# Shaping a nanobody against translation initiation factor 2

The target, translation initiation factor 2 (IF-2 GTPase) from Lactococcus, possibly one domain of it: MINEIRSFSAEKNKIKLNISLFIIGKDVLLILSGGTHPHIGSLTFLTETENIKNHNFPSHDGRRHKDGELSDRIAQKIQNSLEGSCVITSGVHFDGISWEEIQTCFDLSDALGDQINYFLKNYNYQTSDPKYQKLKRP

The starting design, a nanobody (VHH) of 118 residues: QVKLEESGGGLVQAGGSLRLSCAASGSNSSPKHMGWFRQAPGKEREFVADISGEFTAIYYADSVKGRFTIYRDNYKNTVYLQMNSLKPEDTAVYYCNAFIVGSNNVYWGQGTQVTVSS

Modelled complex:
């Protein structure tokens, strides 16, 4: 069974963001949430070496979600500590969000990224790499 | 050169208490994160507790919640672990570490032995 290893939260100016962290072998899944309406607005994909990629889903009102900016900040903080692949989902929504509150979300995302980076640098993976049959190369 | 020095380990009876200290020196900047880990004989090193400076976040392993308290003195760059209601299962070498943003590295102490007798 795959379970949450640890949750992280950060709060400032009545804005609270939460991340649930799961470890699957050496791979990392992060679920970023905040605000009043649970959803998945974006996916962010990375490994230690590959460029960070983002995909924003359409909102229910036809607009594209911009949550990828928050998870991109987190991805940048943790990328060099990854031993496998990482997926970050992001679903953050605050009605009538001000410019100040958007800046707060960025600050909180940076702080959460720093906390997660520290956690990953200290994490002891309990599994060894699988032993594979040698694959035929092109 | 960053150095971490743990102290406060020793032998204690079950139900007793110890306070561990870890002082970080040799850095121009204060550690952003500090934490405690432990390793029992024949086991992997495991997380015990950590504490961040920004937005002051504290986390505990489930096995120590309610019994251990982590806190830090930022003036001294020192993290503490107050360990109460100690059990034989808490017997381990306790390591502190610190994350220094400027170097983007985690630095480890050499460890202090805690032995809890039944």
């Amino acid at each position: 069974m795959i379970n949450e290893i640890r949750s992280f939260s950060a709060e400032k100016n009545k804005i609270k963001l939460n991340i649930s962290l799961f470890i699957i072998g050496k791979d990392v899944l992060l679920i970023l949430s905040g605000g009043t309406h649970p959803h998945i607005g974006s996916l962010t994909f990375l490994t230690e070496t590959e460029n960070i990629k983002n995909h924003n889903f359409p909102s229910h009102d036809g607009r594209r979600h911009k949550d990828g900016e928050l998870s991109d900040r987190i991805a940048q903080k943790i990328q060099n500590s990854l031993e496998g692949s990482c997926v970050i989902t992001s679903g953050v929504h605050f009605d009538g969000i001000s410019w100040e509150e958007i800046q707060t979300c960025f600050d909180l995302s940076d702080a959460l990224g720093d906390q997660i980076n520290y956690f990953l640098k200290n994490y002891n993976y309990q599994t060894s790499d699988p032993k594979y049959q040698k694959l035929k190369r092109p | 050169q960053v150095k971490l020095e743990e102290s406060g380990g020793g032998l204690v009876q079950a139900g007793g208490s110890l306070r561990l200290s870890c002082a970080a020196s040799g850095s121009n900047s204060s550690p952003k994160h500090m934490g405690w880990f432990r390793q029992a004989p024949g086991k992997e090193r495991e997380f015990v507790a950590d504490i961040s400076g920004e937005f002051t976040a504290i986390y505990y392993a489930d096995s120590v919640k309610g019994r251990f308290t982590i806190y830090r003195d930022n003036y001294k760059n020192t993290v503490y672990l107050q360990m109460n209601s100690l059990k034989p299962e808490d017997t381990a070498v306790y390591y502190c570490n610190a994350f220094i943003v400027g170097s983007n590295n985690v630095y480890w102490g050499q460890g202090t032995q805690v032995t809890v007798s039944s």

The site combined a helical surface of the target, including L108, A111, D114, Q115, Y118, K121 and N122, with strand residues such as R6, S9 and K12. The nanobody met it with all three complementarity-determining regions (CDRs) and part of its framework. Residues are numbered sequentially along each chain, without an antibody numbering scheme.

All structures and binding effects described here were computed, and none was measured. Each step was made on the current lead, the best design up to that point, and compared with it.

## Step 1: N97G

In the binder's CDR3, N97 lay against target Y118 and hydrogen-bonded to both Y118 and N122. Replacing it with glycine brought a large predicted loss, and the starting design remained the lead. The variant could not be placed reliably on the target. Glycine has no side chain, so the loss of the amide's hydrogen bonds and packing was the likely cause.

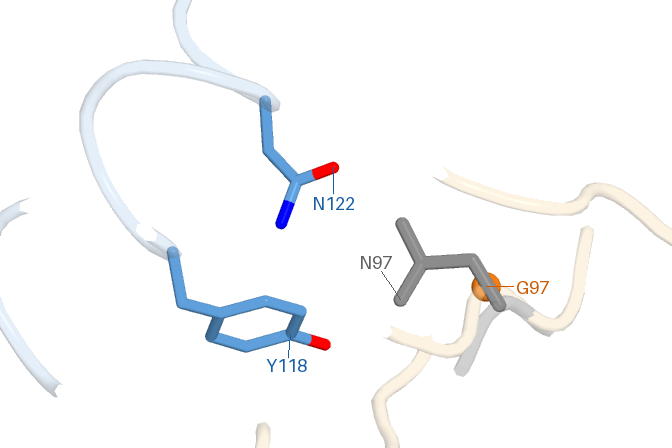
N97G laid onto the earlier design's pose beside target Y118 and N122, with the old side chain gray, the new residue orange and target residues blue. Each close-up shows one of several predicted models, with close polar atoms joined by dashes; the text counts only contacts that most of the models share.

## Step 2: A57S

Binder A57, in CDR2, only grazed target Q115. With serine there, the modelled interface improved, and A57S was carried forward. The new residue hydrogen-bonded to Q115 and to the backbone of target S9, while binder F55 gained a contact with target D107. A hydroxyl adds little bulk, and this one probably helped by linking the strand and the helix through polar groups that a methyl could not use.

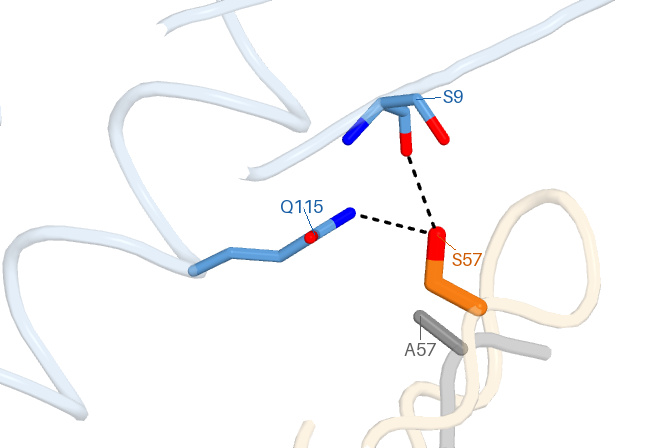
A57S with target S9 and Q115.

## Step 3: F55L

The ring of binder F55, also in CDR2, rested against target K12, D107, L108 and A111. The leucine variant ranked far lower and was dropped. Its position on the target was uncertain. Leucine is hydrophobic too, but it may lack the reach and flat face needed to cover this patch between strand and helix.

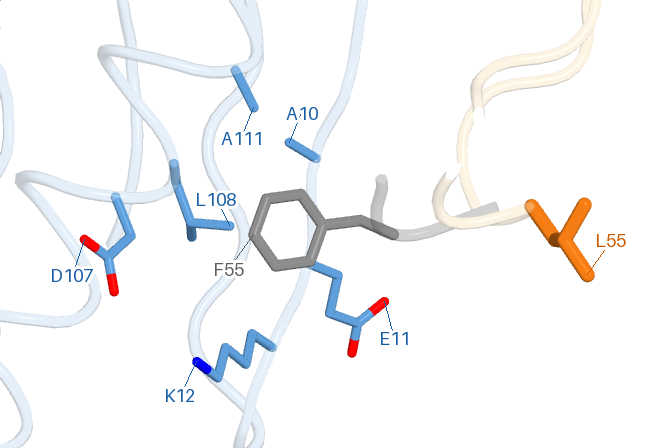
F55L laid onto the earlier design's pose, with target K12, D107, L108 and A111.

## Step 4: E54K

Binder E54, in CDR2, sat near target D114, bringing negative charges together. Reversing its charge was predicted to weaken binding greatly, and E54 stayed. No dependable binding arrangement emerged. Simple electrostatics would have favored lysine beside an aspartate, so the contacts did not explain this result.

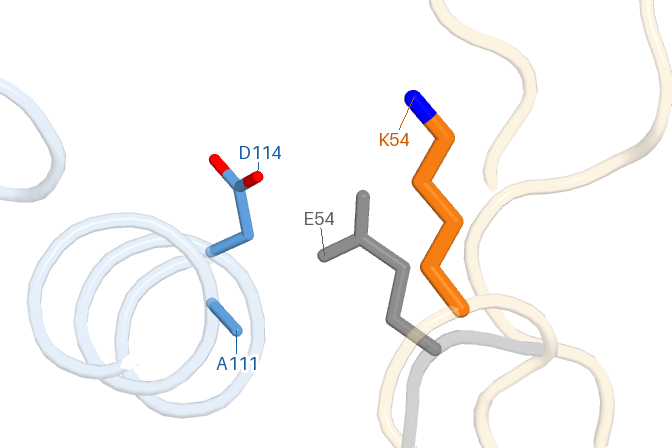
E54K laid onto the earlier design's pose, with target A111 and D114.

## Step 5: G35S

Binder G35, in CDR1, hydrogen-bonded to target Y118 through its backbone. The modelled interface deteriorated sharply with serine, and the lead was unchanged. The variant had no well-defined placement. Serine offers the same backbone groups, so a plausible explanation is that even its small side chain crowded the space occupied by Y118.

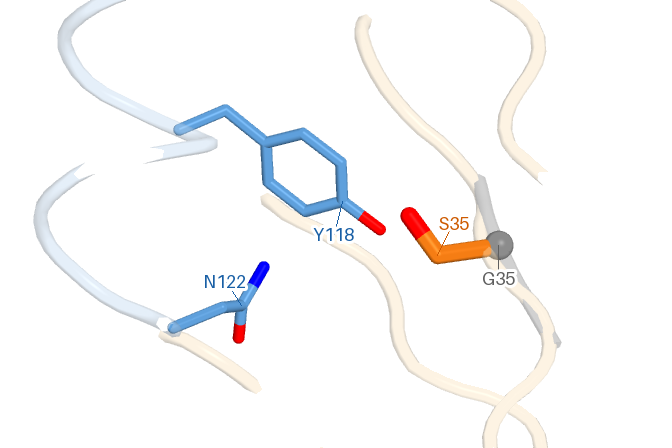
G35S laid onto the earlier design's pose, with target Y118 and N122.

## Step 6: F55S

This substitution put a small polar residue in place of binder F55, which covered target K12, D107, L108 and A111. The result was a large predicted loss, so phenylalanine was kept. Again the complex could not be modelled with confidence. Serine gives up even more nonpolar surface than leucine, consistent with a need for the broad ring.

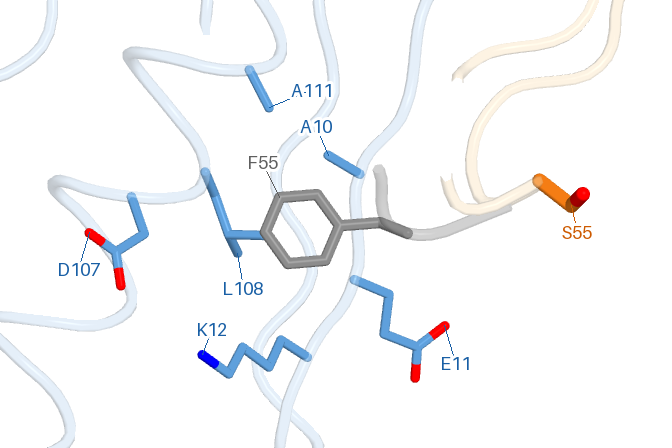
F55S laid onto the earlier design's pose, with target K12, D107, L108 and A111.

## Step 7: S57H

Binder S57 connected the backbone of target S9 to Q115 through hydrogen bonds. Histidine at this position ranked far lower and was not retained. No reliable model of the complex was obtained. Although histidine can form hydrogen bonds, its ring was probably too large for a space that had accommodated alanine and serine.

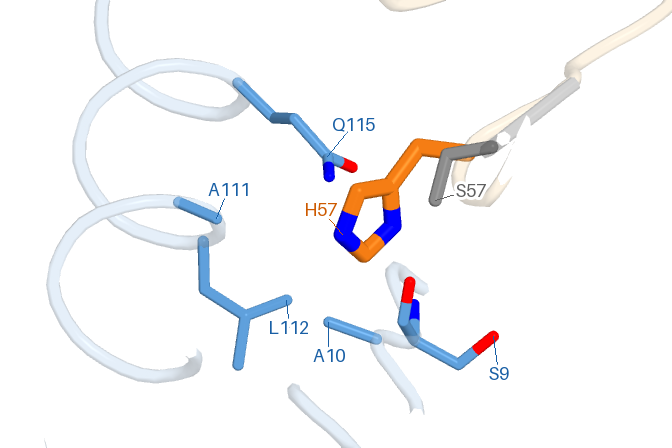
S57H laid onto the earlier design's pose, with target S9, A111, L112 and Q115.

## Step 8: Y59L

Binder Y59, in CDR2, lay against R6 on the target's strand. Changing it to leucine was predicted to weaken binding severely, and tyrosine stayed. The variant's binding geometry was uncertain. An aromatic face suits the flat, charged end of arginine, and a branched aliphatic side chain probably could not provide the same interaction.

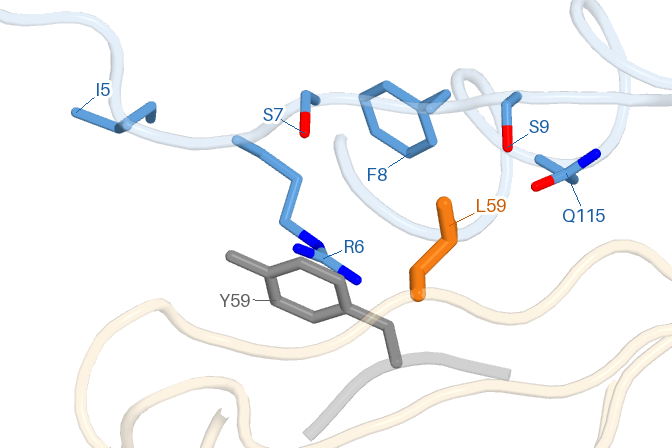
Y59L with target R6, its strand neighbors and Q115.

## Step 9: F55P

Here proline replaced binder F55, the ring lying against target K12, D107, L108 and A111. The modelled interface deteriorated greatly, leaving the current lead in place. This variant also lacked a trustworthy placement. Like leucine and serine, proline removed the aromatic surface, and its constrained backbone may additionally have distorted CDR2.

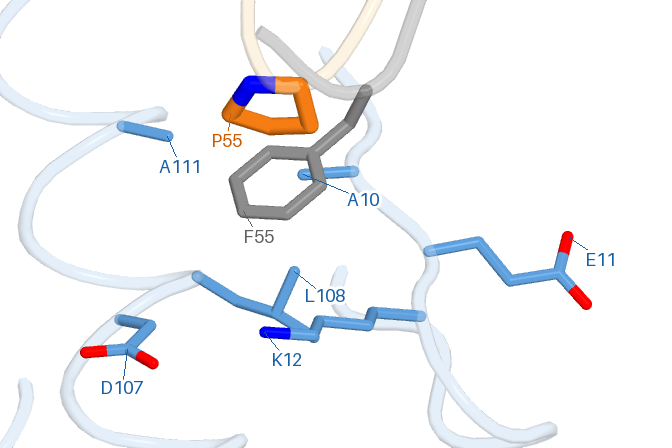
F55P laid onto the earlier design's pose, with target K12, D107, L108 and A111.

## Step 10: S57N

Asparagine replaced binder S57, the hydrogen-bonding partner of target Q115 and the S9 backbone. A large predicted loss followed, and serine was retained. How the variant would sit on the target was unresolved. Together with histidine, it suggested that polarity helped here only when the side chain was short enough to fit.

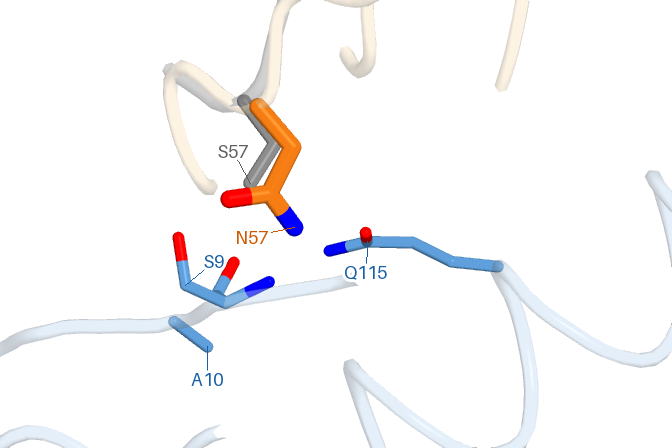
S57N laid onto the earlier design's pose, with target S9, A10 and Q115.

## Step 11: H33V

Binder H33, in CDR1, contacted target D114, Q115 and Y118 and hydrogen-bonded to the D114 backbone. Valine was predicted to strengthen binding greatly, and the design carrying A57S + H33V became the current lead.

V33 still lay against Q115 and Y118 but no longer touched D114. Binder K32 lost its salt bridge to D114, and binder E54 was no longer close to that negative charge. A compact nonpolar side chain may have fitted the helix better, and reduced repulsion may have helped, but these effects could not be separated. A design could evidently rank higher despite giving up a hydrogen bond and a salt bridge.

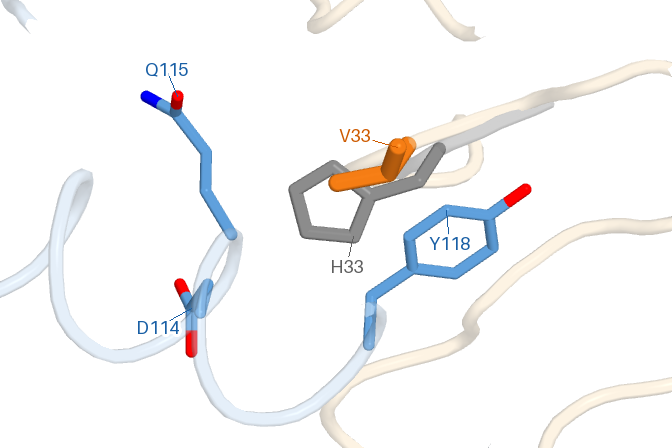
H33V with target D114, Q115 and Y118.

## Step 12: S52D

Binder S52, in CDR2, rested against target Q115. The aspartate variant ranked about level with the current lead and was not adopted. D52 kept the Q115 contact without adding a hydrogen bond or salt bridge, which suggested that the charge was tolerated but had no useful partner.

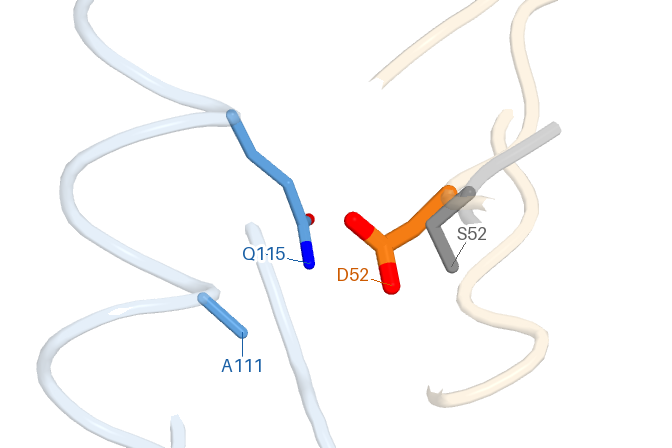
S52D with target A111 and Q115.

## Step 13: F99M

Binder F99, in CDR3, spread across target D114, N117, Y118 and K121. Methionine left predicted binding essentially unchanged, so F99 stayed. M99 kept these contacts except for K121. Meanwhile binder K32 regained its salt bridge with D114 but came near the positive charge of target K77. Gains and losses may have cancelled, and a flexible hydrophobic chain seemed able to stand in for this ring.

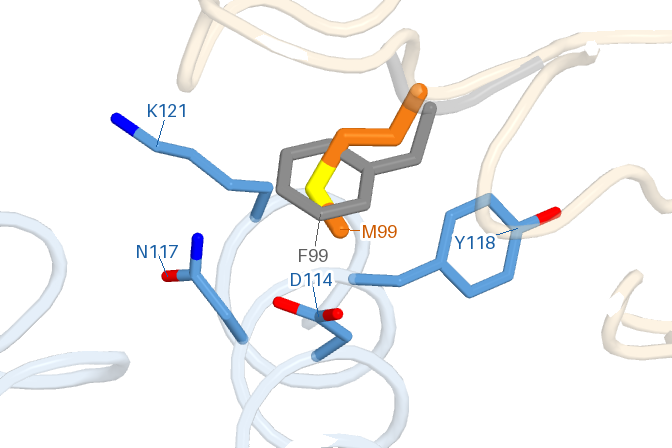
F99M with target D114, N117, Y118 and K121.

## Step 14: V101S

Binder V101, in CDR3, made only marginal contact with target D114. Serine gave a predicted gain and joined A57S + H33V in the current lead. S101 brushed target K77 and D114 without a new hydrogen bond. A small polar residue may suit this charged edge better than valine, although such light contacts did not establish the reason.

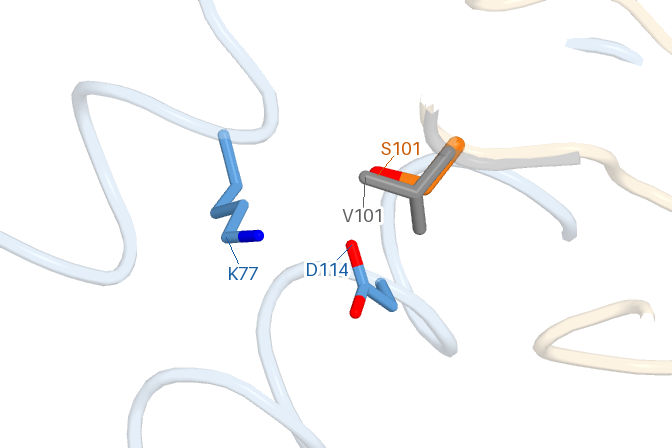
V101S with target K77 and D114.

## Step 15: Y59I

Isoleucine replaced binder Y59, whose ring lay against target R6. The variant ranked far lower and was discarded. I59 still touched R6, so proximity alone was insufficient. As with leucine, the loss probably reflected the missing aromatic ring, though neither substitution separated the ring's role from that of the tyrosine hydroxyl.

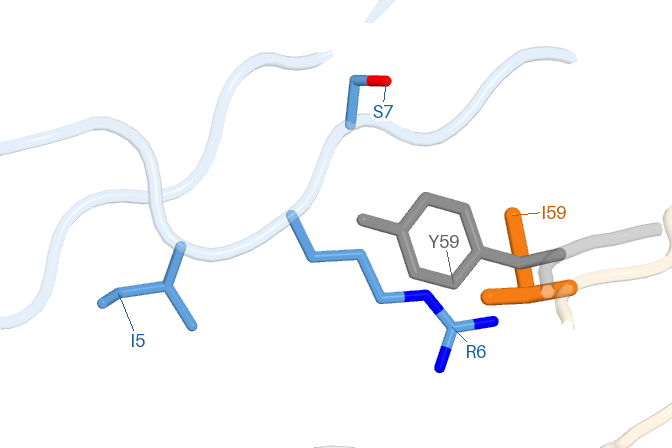
Y59I with target I5, R6 and S7.

## Step 16: N97I

This step exchanged binder N97, hydrogen-bonded to target Y118 and N122, for a hydrophobic residue. The modelled interface deteriorated, and asparagine was kept. I97 still touched Y118 but made neither hydrogen bond. Binder D50 gained a hydrogen bond to Y118, while binder F37 lost contact with target N122, and binder F99 and V106 lost target K121. As glycine had suggested, the amide probably helped hold this part of the helix against the nanobody.

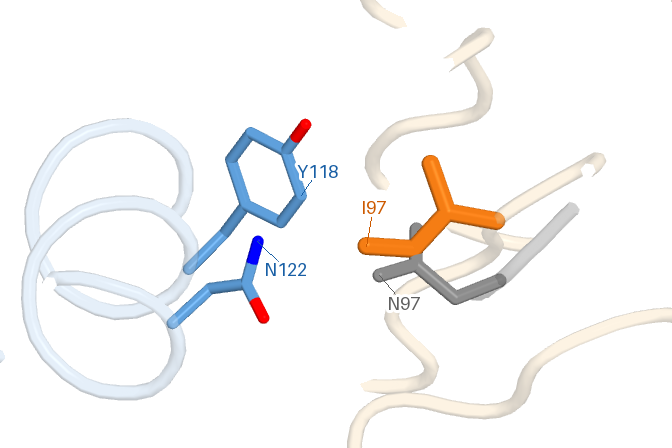
N97I with target Y118 and N122.

## The final design

The best design carried H33V + A57S + V101S. It ranked far higher than the start, and its interface was predicted with confidence.

Its sequence: QVKLEESGGGLVQAGGSLRLSCAASGSNSSPKVMGWFRQAPGKEREFVADISGEFTSIYYADSVKGRFTIYRDNYKNTVYLQMNSLKPEDTAVYYCNAFISGSNNVYWGQGTQVTVSS

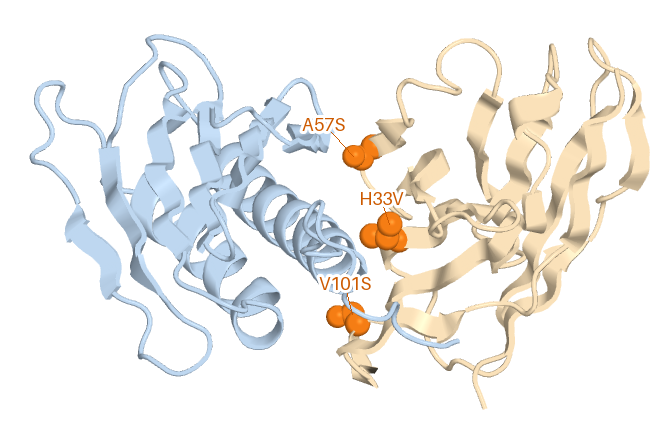
The whole final complex, with the target pale blue, the binder pale orange and side chains that differ from the start as orange spheres.

## What this target wants from a binder

Along the target's helix, the predictions favored surrounding Y118 with a compact nonpolar residue at binder position 33, an asparagine at 97 that also bonded to N122, and a sizeable hydrophobic residue at 99, either phenylalanine or methionine. Toward the strand, they favored phenylalanine at 55 over target K12, L108 and A111, serine at 57 between S9 and Q115, and tyrosine at 59 against R6. At the charged rim, serine was preferred to valine at 101.

The final model also included a salt bridge from binder D50 to target R6, and hydrogen bonds from binder E44 to target Q126 and from binder N104 to target N117 and K121. Their importance was not tested by substitution.

The predictions argued against nonaromatic residues at 55 and 59, side chains larger than serine at 57, loss of the amide at 97, and even a small side chain in place of G35. They also gave little support to designing by charge alone: lysine at 54 brought a large predicted loss, and the K32 salt bridge to D114 was dispensable.